Variants of an antibody Fv against a Bacillota heavy metal transporter

The target was a heavy metal transporter from Bacillota, or possibly one domain of it: MKTYRCKMTGLDCAACASNLEHEIEKLDGVSDVSISFMTEKFAFSCEESQKEEVMKRIRKVVSKNEPDVEIEEV

The starting Fv, with VH and VL each numbered sequentially, was: VH: EVQLVQSGAEVKKPGSSVKVSCKASGGSFSTAINSWVRQAPGQGLEWMGAILPIFGLINYAQKFQGRVTITADESTSTAYMELSSLRSEDTAVYYCARLERGEDGLQYWGQGTLVTVSS VL: NFMLTQPHSVSESPGKTVTISCTRSSGSIEKYFLQWYQQRPGSAPTTVIYEDNERPSGVPDRFSGSIDSSSNSASLTISGLKTEDEADYYCQSYDLSDDYLIFGGGTKLTVL

Folding the sequences together gives this model.
């Protein structure tokens, strides 16, 4: 398990961030999900070997729920 | 360049309130996170709360919930921290500090405001 | 909430190297960027390390930061110690679920 840190921009309310956090937590192989609306930070944990697949699934969830949100890996 | 200038030192009686100001110049006031941090004599730094003016988002440290009020005036680029029901243990230097949204670390600090609470 | 624990004081001779530790009590220290601040007497704090190991412009490269995930701790290392490095040092991290900012208890560095 490795922790990944991202910048997440384009959210327009705290409730929207909380909902997106919940949706990402449902994904298999993803844990310890945190989204901060105030600071524009996003963090999650997954197995390093699965990171690219997990990120693709995260981006799909984000684009479905919050199409104006952008994720920048740090 | 960002500069934060705070109001002057104050001497207060127990039970009263103090309101400290922090005027920002440079940068974008409304999109930056304005934090308040205090330091009692000989003690460490203690975060009190912060405001993000563009969304009116305010977060208080649990220790100060109910006694602290943080506000911002975008027209003057000034943040305020008011602490009520003052006690002698509230004697401290109060700093404002600024974090650009999406960045890390409190990059800009005010000069500090000494508040002394004594009978 | 979590705590960041630092040694109360450290000392070392000029020219030597010192390391100041910062241990996070709960949650992974890797999850949120960690900062280090220097505070000289009578002055506001200034940043010497941000984002775990980055130096702001003007901070000498003898200041370095690191993270050890196995001990859930961060370290500030100052090599080639100078008397001007004598100050209090604070680590700082976040709890993004509450948008909390937490400081370590502080470490007094004495250069003898």
């Amino acid at each position: 398990m490795k922790t990944y840190r991202c910048k997440m921009t384009g959210l327009d309310c705290a409730a929207c961030a909380s909902n997106l956090e919940h949706e990402i937590e449902k994904l298999d192989g993803v844990s310890d999900v945190s989204i901060s609306f105030m600071t524009e930070k996003f963090a999650f944990s997954c197995e390093e070997s699965q990171k690219e697949e997990v990120m693709k699934r995260i981006r799909k969830v984000v684009s479905k729920n919050e199409p104006d949100v952008e994720i920048e890996e740090v | 360049e960002v500069q934060l200038v705070q109001s002057g030192a104050e001497v207060k009686k127990p039970g009263s309130s103090v309101k400290v100001s922090c005027k920002a110049s440079g940068g974008s006031f409304s999109t930056a996170i304005n934090s308040w941090v205090r330091q009692a004599p000989g003690q460490g730094l203690e975060w009190m709360g912060a405001i993000l003016p563009i969304f009116g988002l305010i977060n208080y440290a649990q220790k100060f919930q109910g006694r602290v009020t943080i506000t911002a005036d975008e027209s003057t680029s000034t943040a305020y921290m008011e602490l009520s029901s003052l006690r002698s243990e509230d004697t401290a230097v109060y700093y404002c500090a600024r974090l650009e949204r999406g960045e890390d670390g409190l990059q800009y600090w005010g000069q500090g405001t000494l508040v002394t609470v004594s009978s | 909430n979590f705590m960041l624990t630092q040694p109360h004081s450290v000392s070392e001779s000029p020219g030597k190297t010192v390391t100041i530790s910062c241990t996070r009590s709960s949650g992974s220290i890797e999850k949120y960027f960690l900062q280090w601040y220097q505070q000289r007497p009578g002055s506001a704090p200034t940043t010497v390390i941000y984002e775990d190991n980055e130096r702001p412009s003007g901070v000498p490269d003898r200041f370095s930061g690191s993270i050890d995930s196995s001990s859930n701790s961060a370290s500030l290392t100052i090599s080639g110690l100078k008397t001007e490095d004598e100050a209090d040092y604070y680590c700082q991290s976040y709890d993004l679920s509450d948008d909390y900012l937490i400081f370590g208890g502080g470490t007094k560095l004495t250069v003898l």

All structures and binding outcomes described here were computed, and none was measured.

In round 1, predicted binding worsened with VH p.Ile33Tyr. In CDR-H1, Ile33 had rested against target Met38 and Thr39, whereas tyrosine contacted only Met38. Although contacts formed elsewhere, VH Leu52, Leu57 and Arg101 all lost theirs with Met38, suggesting that the larger ring disturbed the fit around this methionine. The starting design remained the template, the best design so far and the basis for the next change.

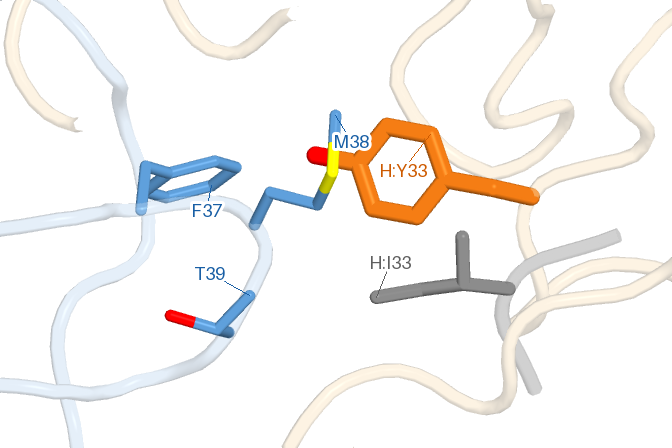
VH p.Ile33Tyr is shown with the old side chain in gray, the new one in orange, and target Phe37, Met38 and Thr39 in blue. The close-ups each come from a single predicted structure, whose polar contacts are dashed; some don't hold up in repeat predictions, and the text doesn't count them.

In round 2, VL p.Asp99Leu severely undermined the modelled interaction. The CDR-L3 aspartate had hydrogen-bonded to target Ser36 and lain against Met38. A leucine side chain cannot make that bond, a possible cause, but the variant gave no reliable structure to examine. The change was dropped.

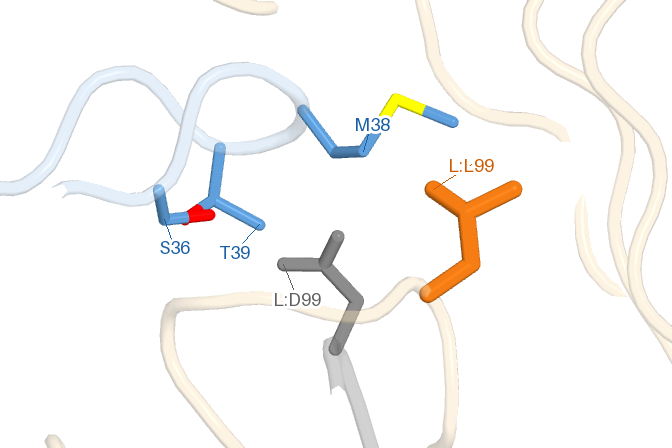
VL p.Asp99Leu is shown with target Ser36, Met38 and Thr39.

With VL p.Asp52Lys in round 3, the Fv was predicted to bind less tightly. The CDR-L2 aspartate had formed a salt bridge with target Arg5, and lysine placed a positive charge beside that arginine instead. VL Glu51 took up a bridge to Arg5, while VL Phe33 lost contact with target Val74. Charge repulsion probably contributed, and the template was retained.

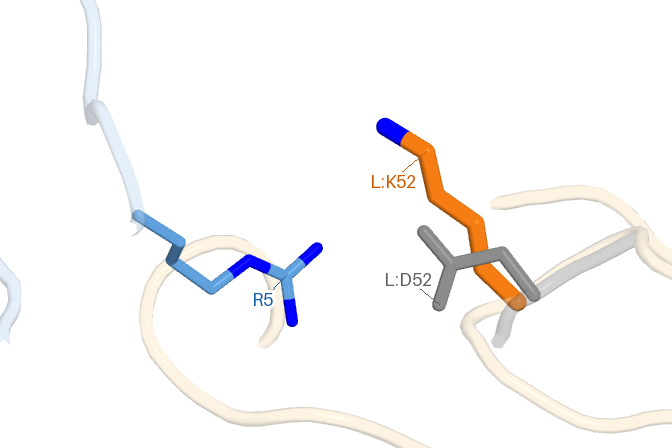
VL p.Asp52Lys is shown with target Arg5.

In round 4, computed binding with VH p.Leu52Asn worsened sharply. In CDR-H2, Leu52 had packed against target Met38. The variant could not be placed with confidence, but a polar amide would plausibly be a poor partner for the hydrophobic methionine. Leucine was kept.

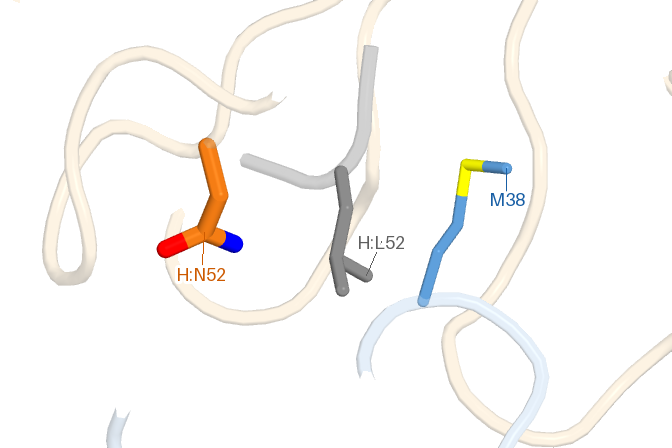
VH p.Leu52Asn is shown with target Met38.

Owing to VL p.Asp99Met in round 5, the predicted interaction was weakened. Methionine lost the aspartate's hydrogen bond to target Ser36 and only grazed Met38. The Fv shifted, gaining backbone hydrogen bonds from CDR-H3 but losing the packing of VH Ile33 against target Thr39 and of VH Leu52 and Leu57 against target Met38. Together with round 2, this suggested that the position needed a polar group, and aspartate stayed.

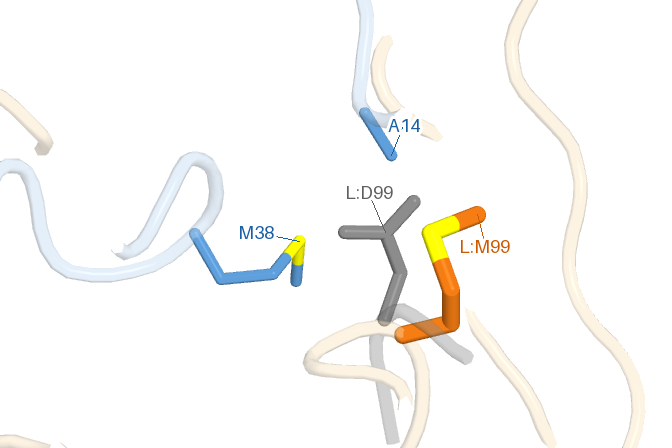
VL p.Asp99Met is shown with target Ala14 and Met38, with the old binder superimposed on the new pose.

With VH p.Arg101Lys in round 6, the Fv was expected to bind far less tightly. In CDR-H3, Arg101 had hydrogen-bonded to the backbone of target Phe37 and Met38, packed against Thr39 and Glu40, and formed a salt bridge with Glu40. No dependable pose emerged for lysine, which preserves the charge but lacks the branched guanidinium group. Charge alone seemed insufficient, and the change was discarded.

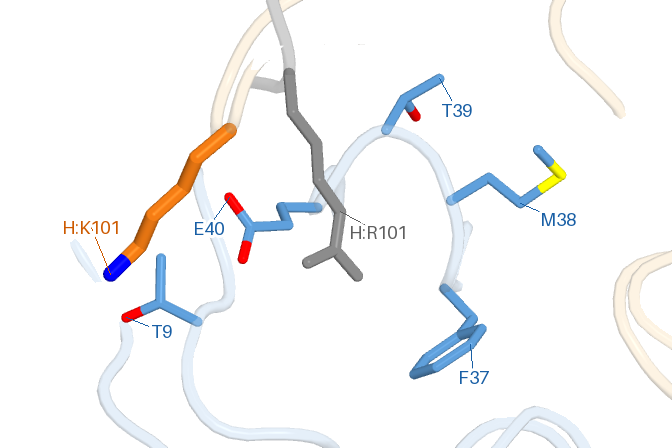
VH p.Arg101Lys is shown with target Thr9, Phe37, Met38, Thr39 and Glu40.

In round 7, predicted binding improved with VL p.Ser28Asn. The CDR-L1 serine had made no consistent contact, whereas asparagine hydrogen-bonded to target Thr3. The longer side chain presumably brought a polar group within reach of the threonine. This variant became the template.

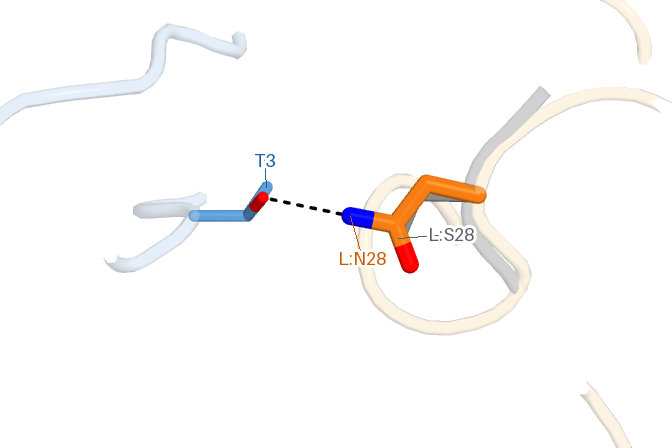
VL p.Ser28Asn is shown with target Thr3.

In round 8, VH p.Arg101Tyr greatly undermined the computed interaction. The variant's placement was uncertain, but a neutral tyrosine could not replace the salt bridge to target Glu40, and its hydroxyl was unlikely to reproduce the bonds to the backbone of Phe37 and Met38. The template was unchanged.

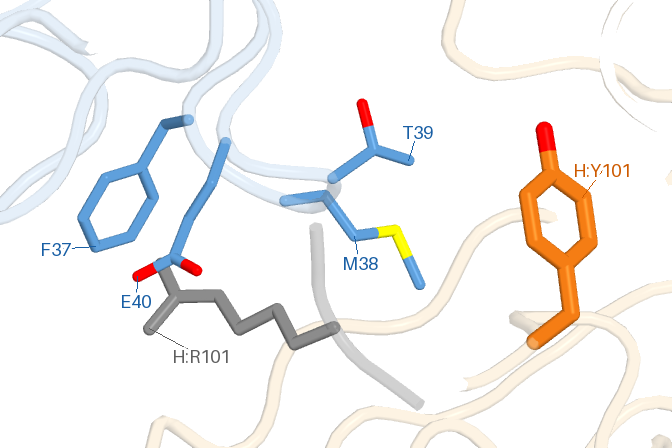
VH p.Arg101Tyr is shown superimposed on the earlier design's pose, with target Phe37, Met38, Thr39 and Glu40.

With VH p.Arg101Ser in round 9, the Fv was predicted to bind much less tightly. Again no trustworthy structure resulted. Serine is uncharged and was probably too short to reach the target loop from Phe37 to Glu40. The basic, aromatic and small replacements together implied a specific need for arginine, which was kept.

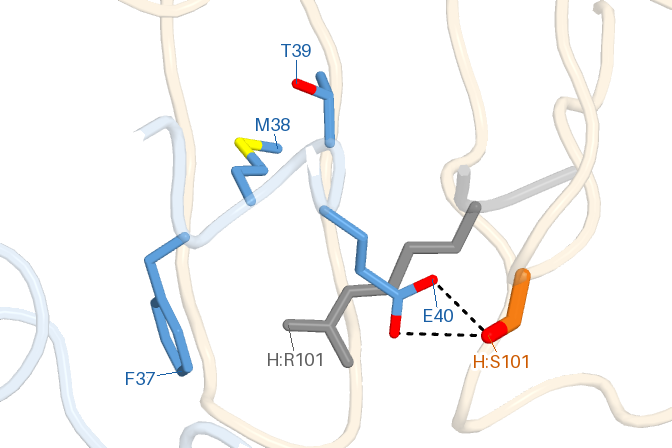
VH p.Arg101Ser is shown with target Phe37, Met38, Thr39 and Glu40.

In round 10, modelled binding with VL p.Asp52Tyr improved. The salt bridge to target Arg5 gave way to a glancing contact, VL Lys31 lost its packing against target Thr3, and the backbone of VL Tyr32 lost a hydrogen bond to Arg5. These contacts did not explain the gain. The result did suggest that the bridge was dispensable, and that lysine had fared badly in round 3 more through its own charge. The change was carried forward alongside VL Asn28.

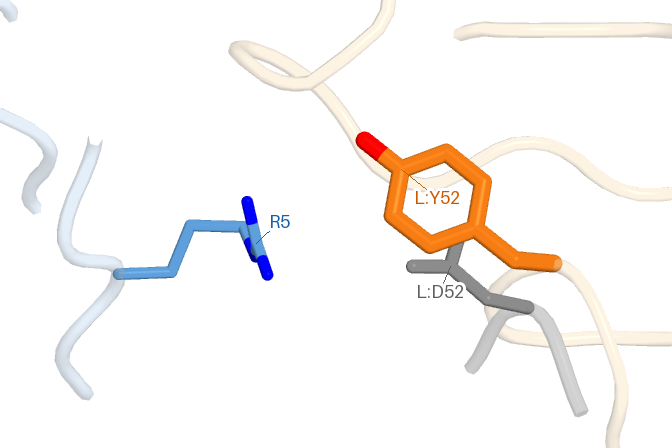
VL p.Asp52Tyr is shown with target Arg5.

Owing to VL p.Lys31Val in round 11, the predicted interaction was greatly weakened. The CDR-L1 lysine had formed a salt bridge with target Asp32, hydrogen-bonded to its backbone and to Ser34, and packed against Asp32 and Ala43. Valine kept only the packing against Asp32. New contacts, including a hydrogen bond from VL Asn28 to target Asp32, apparently could not compensate for the missing amine, and lysine was retained.

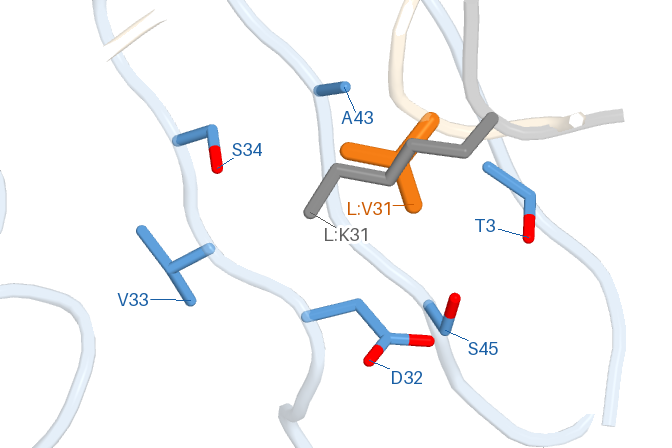
VL p.Lys31Val is shown with target Thr3, Asp32, Val33, Ser34, Ala43 and Ser45.

With VH p.Leu57Ala in round 12, the Fv was predicted to bind more tightly. The CDR-H2 leucine had touched target Phe37 and Met38, whereas alanine touched only Phe37. Elsewhere, VL Tyr94 exchanged target Thr39 for Lys41, and VL Ser97 gained hydrogen bonds to target Glu21 and Ser34. Removing bulk from VH may have let CDR-L3 settle more favorably. This variant became the template.

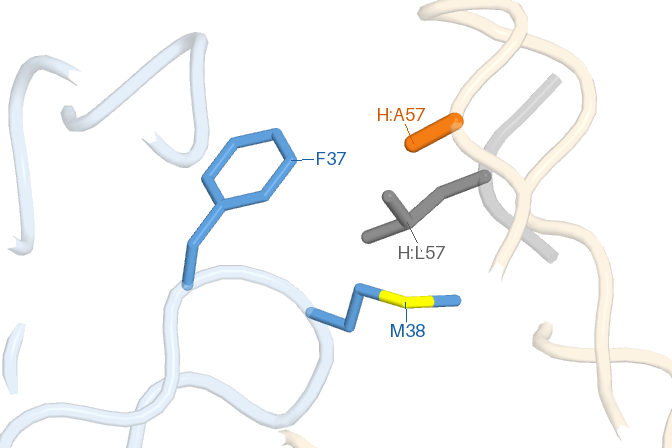
VH p.Leu57Ala is shown with target Phe37 and Met38.

In round 13, computed binding with VL p.Leu96Tyr worsened markedly. In CDR-L3, tyrosine kept the leucine's packing against target Ser34, Ser36 and Lys41 and added Ala43. Other contacts also formed, but VL Tyr32 lost those with target Arg5 and the Cys6 backbone, and a backbone hydrogen bond to target Lys41 passed from VH Glu103 to Gly102. The ring may have crowded neighboring loops, and the change was dropped.

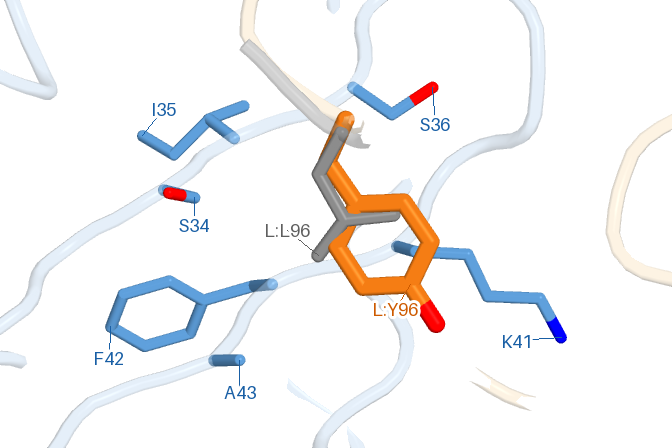
VL p.Leu96Tyr is shown with target Ser34, Ile35, Ser36, Lys41, Phe42 and Ala43.

In round 14, VL p.Ser97Glu left the modelled interaction essentially undisturbed. Glutamate at this CDR-L3 position kept the hydrogen bond to target Ser34 but lost that to Glu21, beside which it placed a like charge. The contacts did not reveal why this was tolerated. The template kept serine.

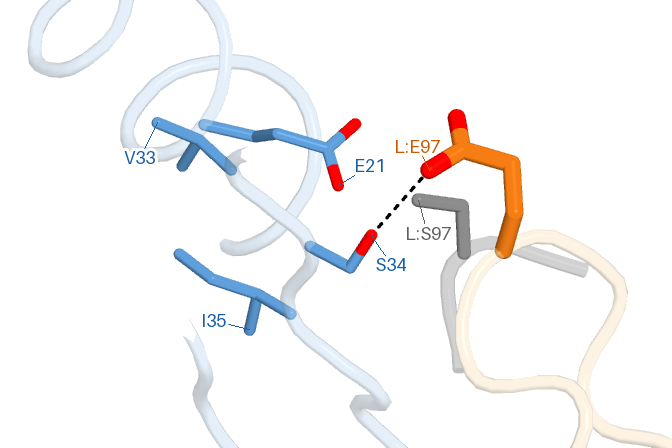
VL p.Ser97Glu is shown with target Glu21, Val33, Ser34 and Ile35.

With VH p.Gly102Gln in round 15, the Fv was expected to bind far less tightly. The CDR-H3 glycine had shared a backbone-to-backbone hydrogen bond with target Thr39. Glutamine bonded to target Lys7 and Glu40 instead, while VL Tyr32 lost its contacts with target Arg5, Cys6 and Lys41. Glycine probably allowed a close backbone approach that a long side chain obstructed, and it was retained.

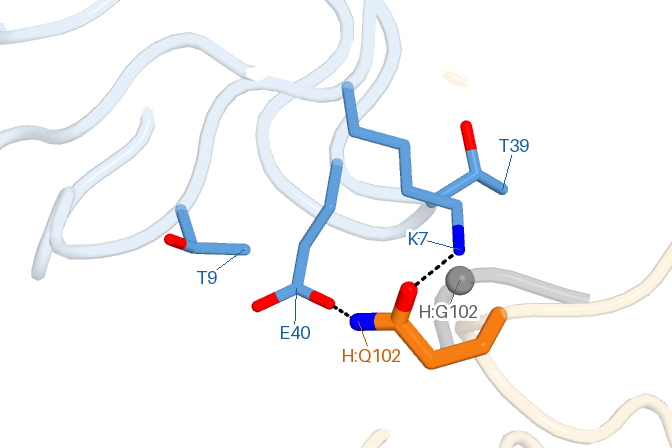
VH p.Gly102Gln is shown with target Lys7, Thr9, Thr39 and Glu40.

The best design combined VH p.Leu57Ala with VL p.Ser28Asn/p.Asp52Tyr, had a confidently modelled interface, and was predicted to bind far better than the start: VH: EVQLVQSGAEVKKPGSSVKVSCKASGGSFSTAINSWVRQAPGQGLEWMGAILPIFGAINYAQKFQGRVTITADESTSTAYMELSSLRSEDTAVYYCARLERGEDGLQYWGQGTLVTVSS VL: NFMLTQPHSVSESPGKTVTISCTRSSGNIEKYFLQWYQQRPGSAPTTVIYEYNERPSGVPDRFSGSIDSSSNSASLTISGLKTEDEADYYCQSYDLSDDYLIFGGGTKLTVL

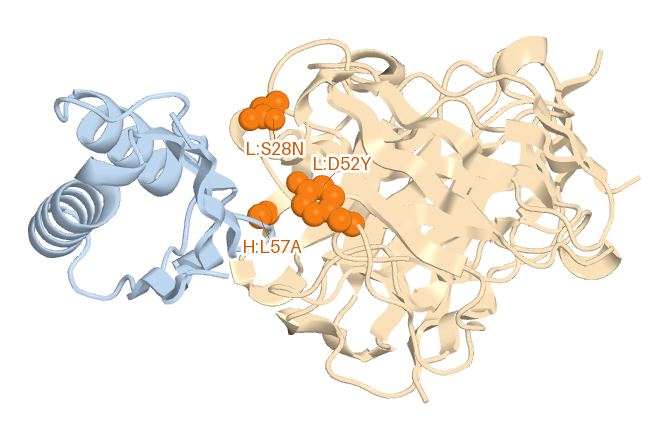
The final complex is shown with the target in pale blue, the Fv in pale orange, and the side chains that differ from the start as orange spheres.

Overall, the predictions favored a binder that gripped the target loop from Phe37 to Glu40 with arginine at VH 101, for both charge and hydrogen bonding, and glycine at VH 102, for backbone pairing. Around target Met38 they favored aliphatic side chains at VH 33 and 52, with a small one nearby at VH 57. In VL they favored lysine at 31 for target Asp32 and Ser34, aspartate at 99 for target Ser36, asparagine at 28 for target Thr3, and leucine at 96 against the target's strands. Beside target Arg5, VL 52 did better as tyrosine than as aspartate, while VL 97 accepted serine or glutamate. The predictions disfavored bulky rings at VH 33 and VL 96, a polar residue at VH 52, hydrophobic replacements at VL 31 and 99, and a positive charge at VL 52.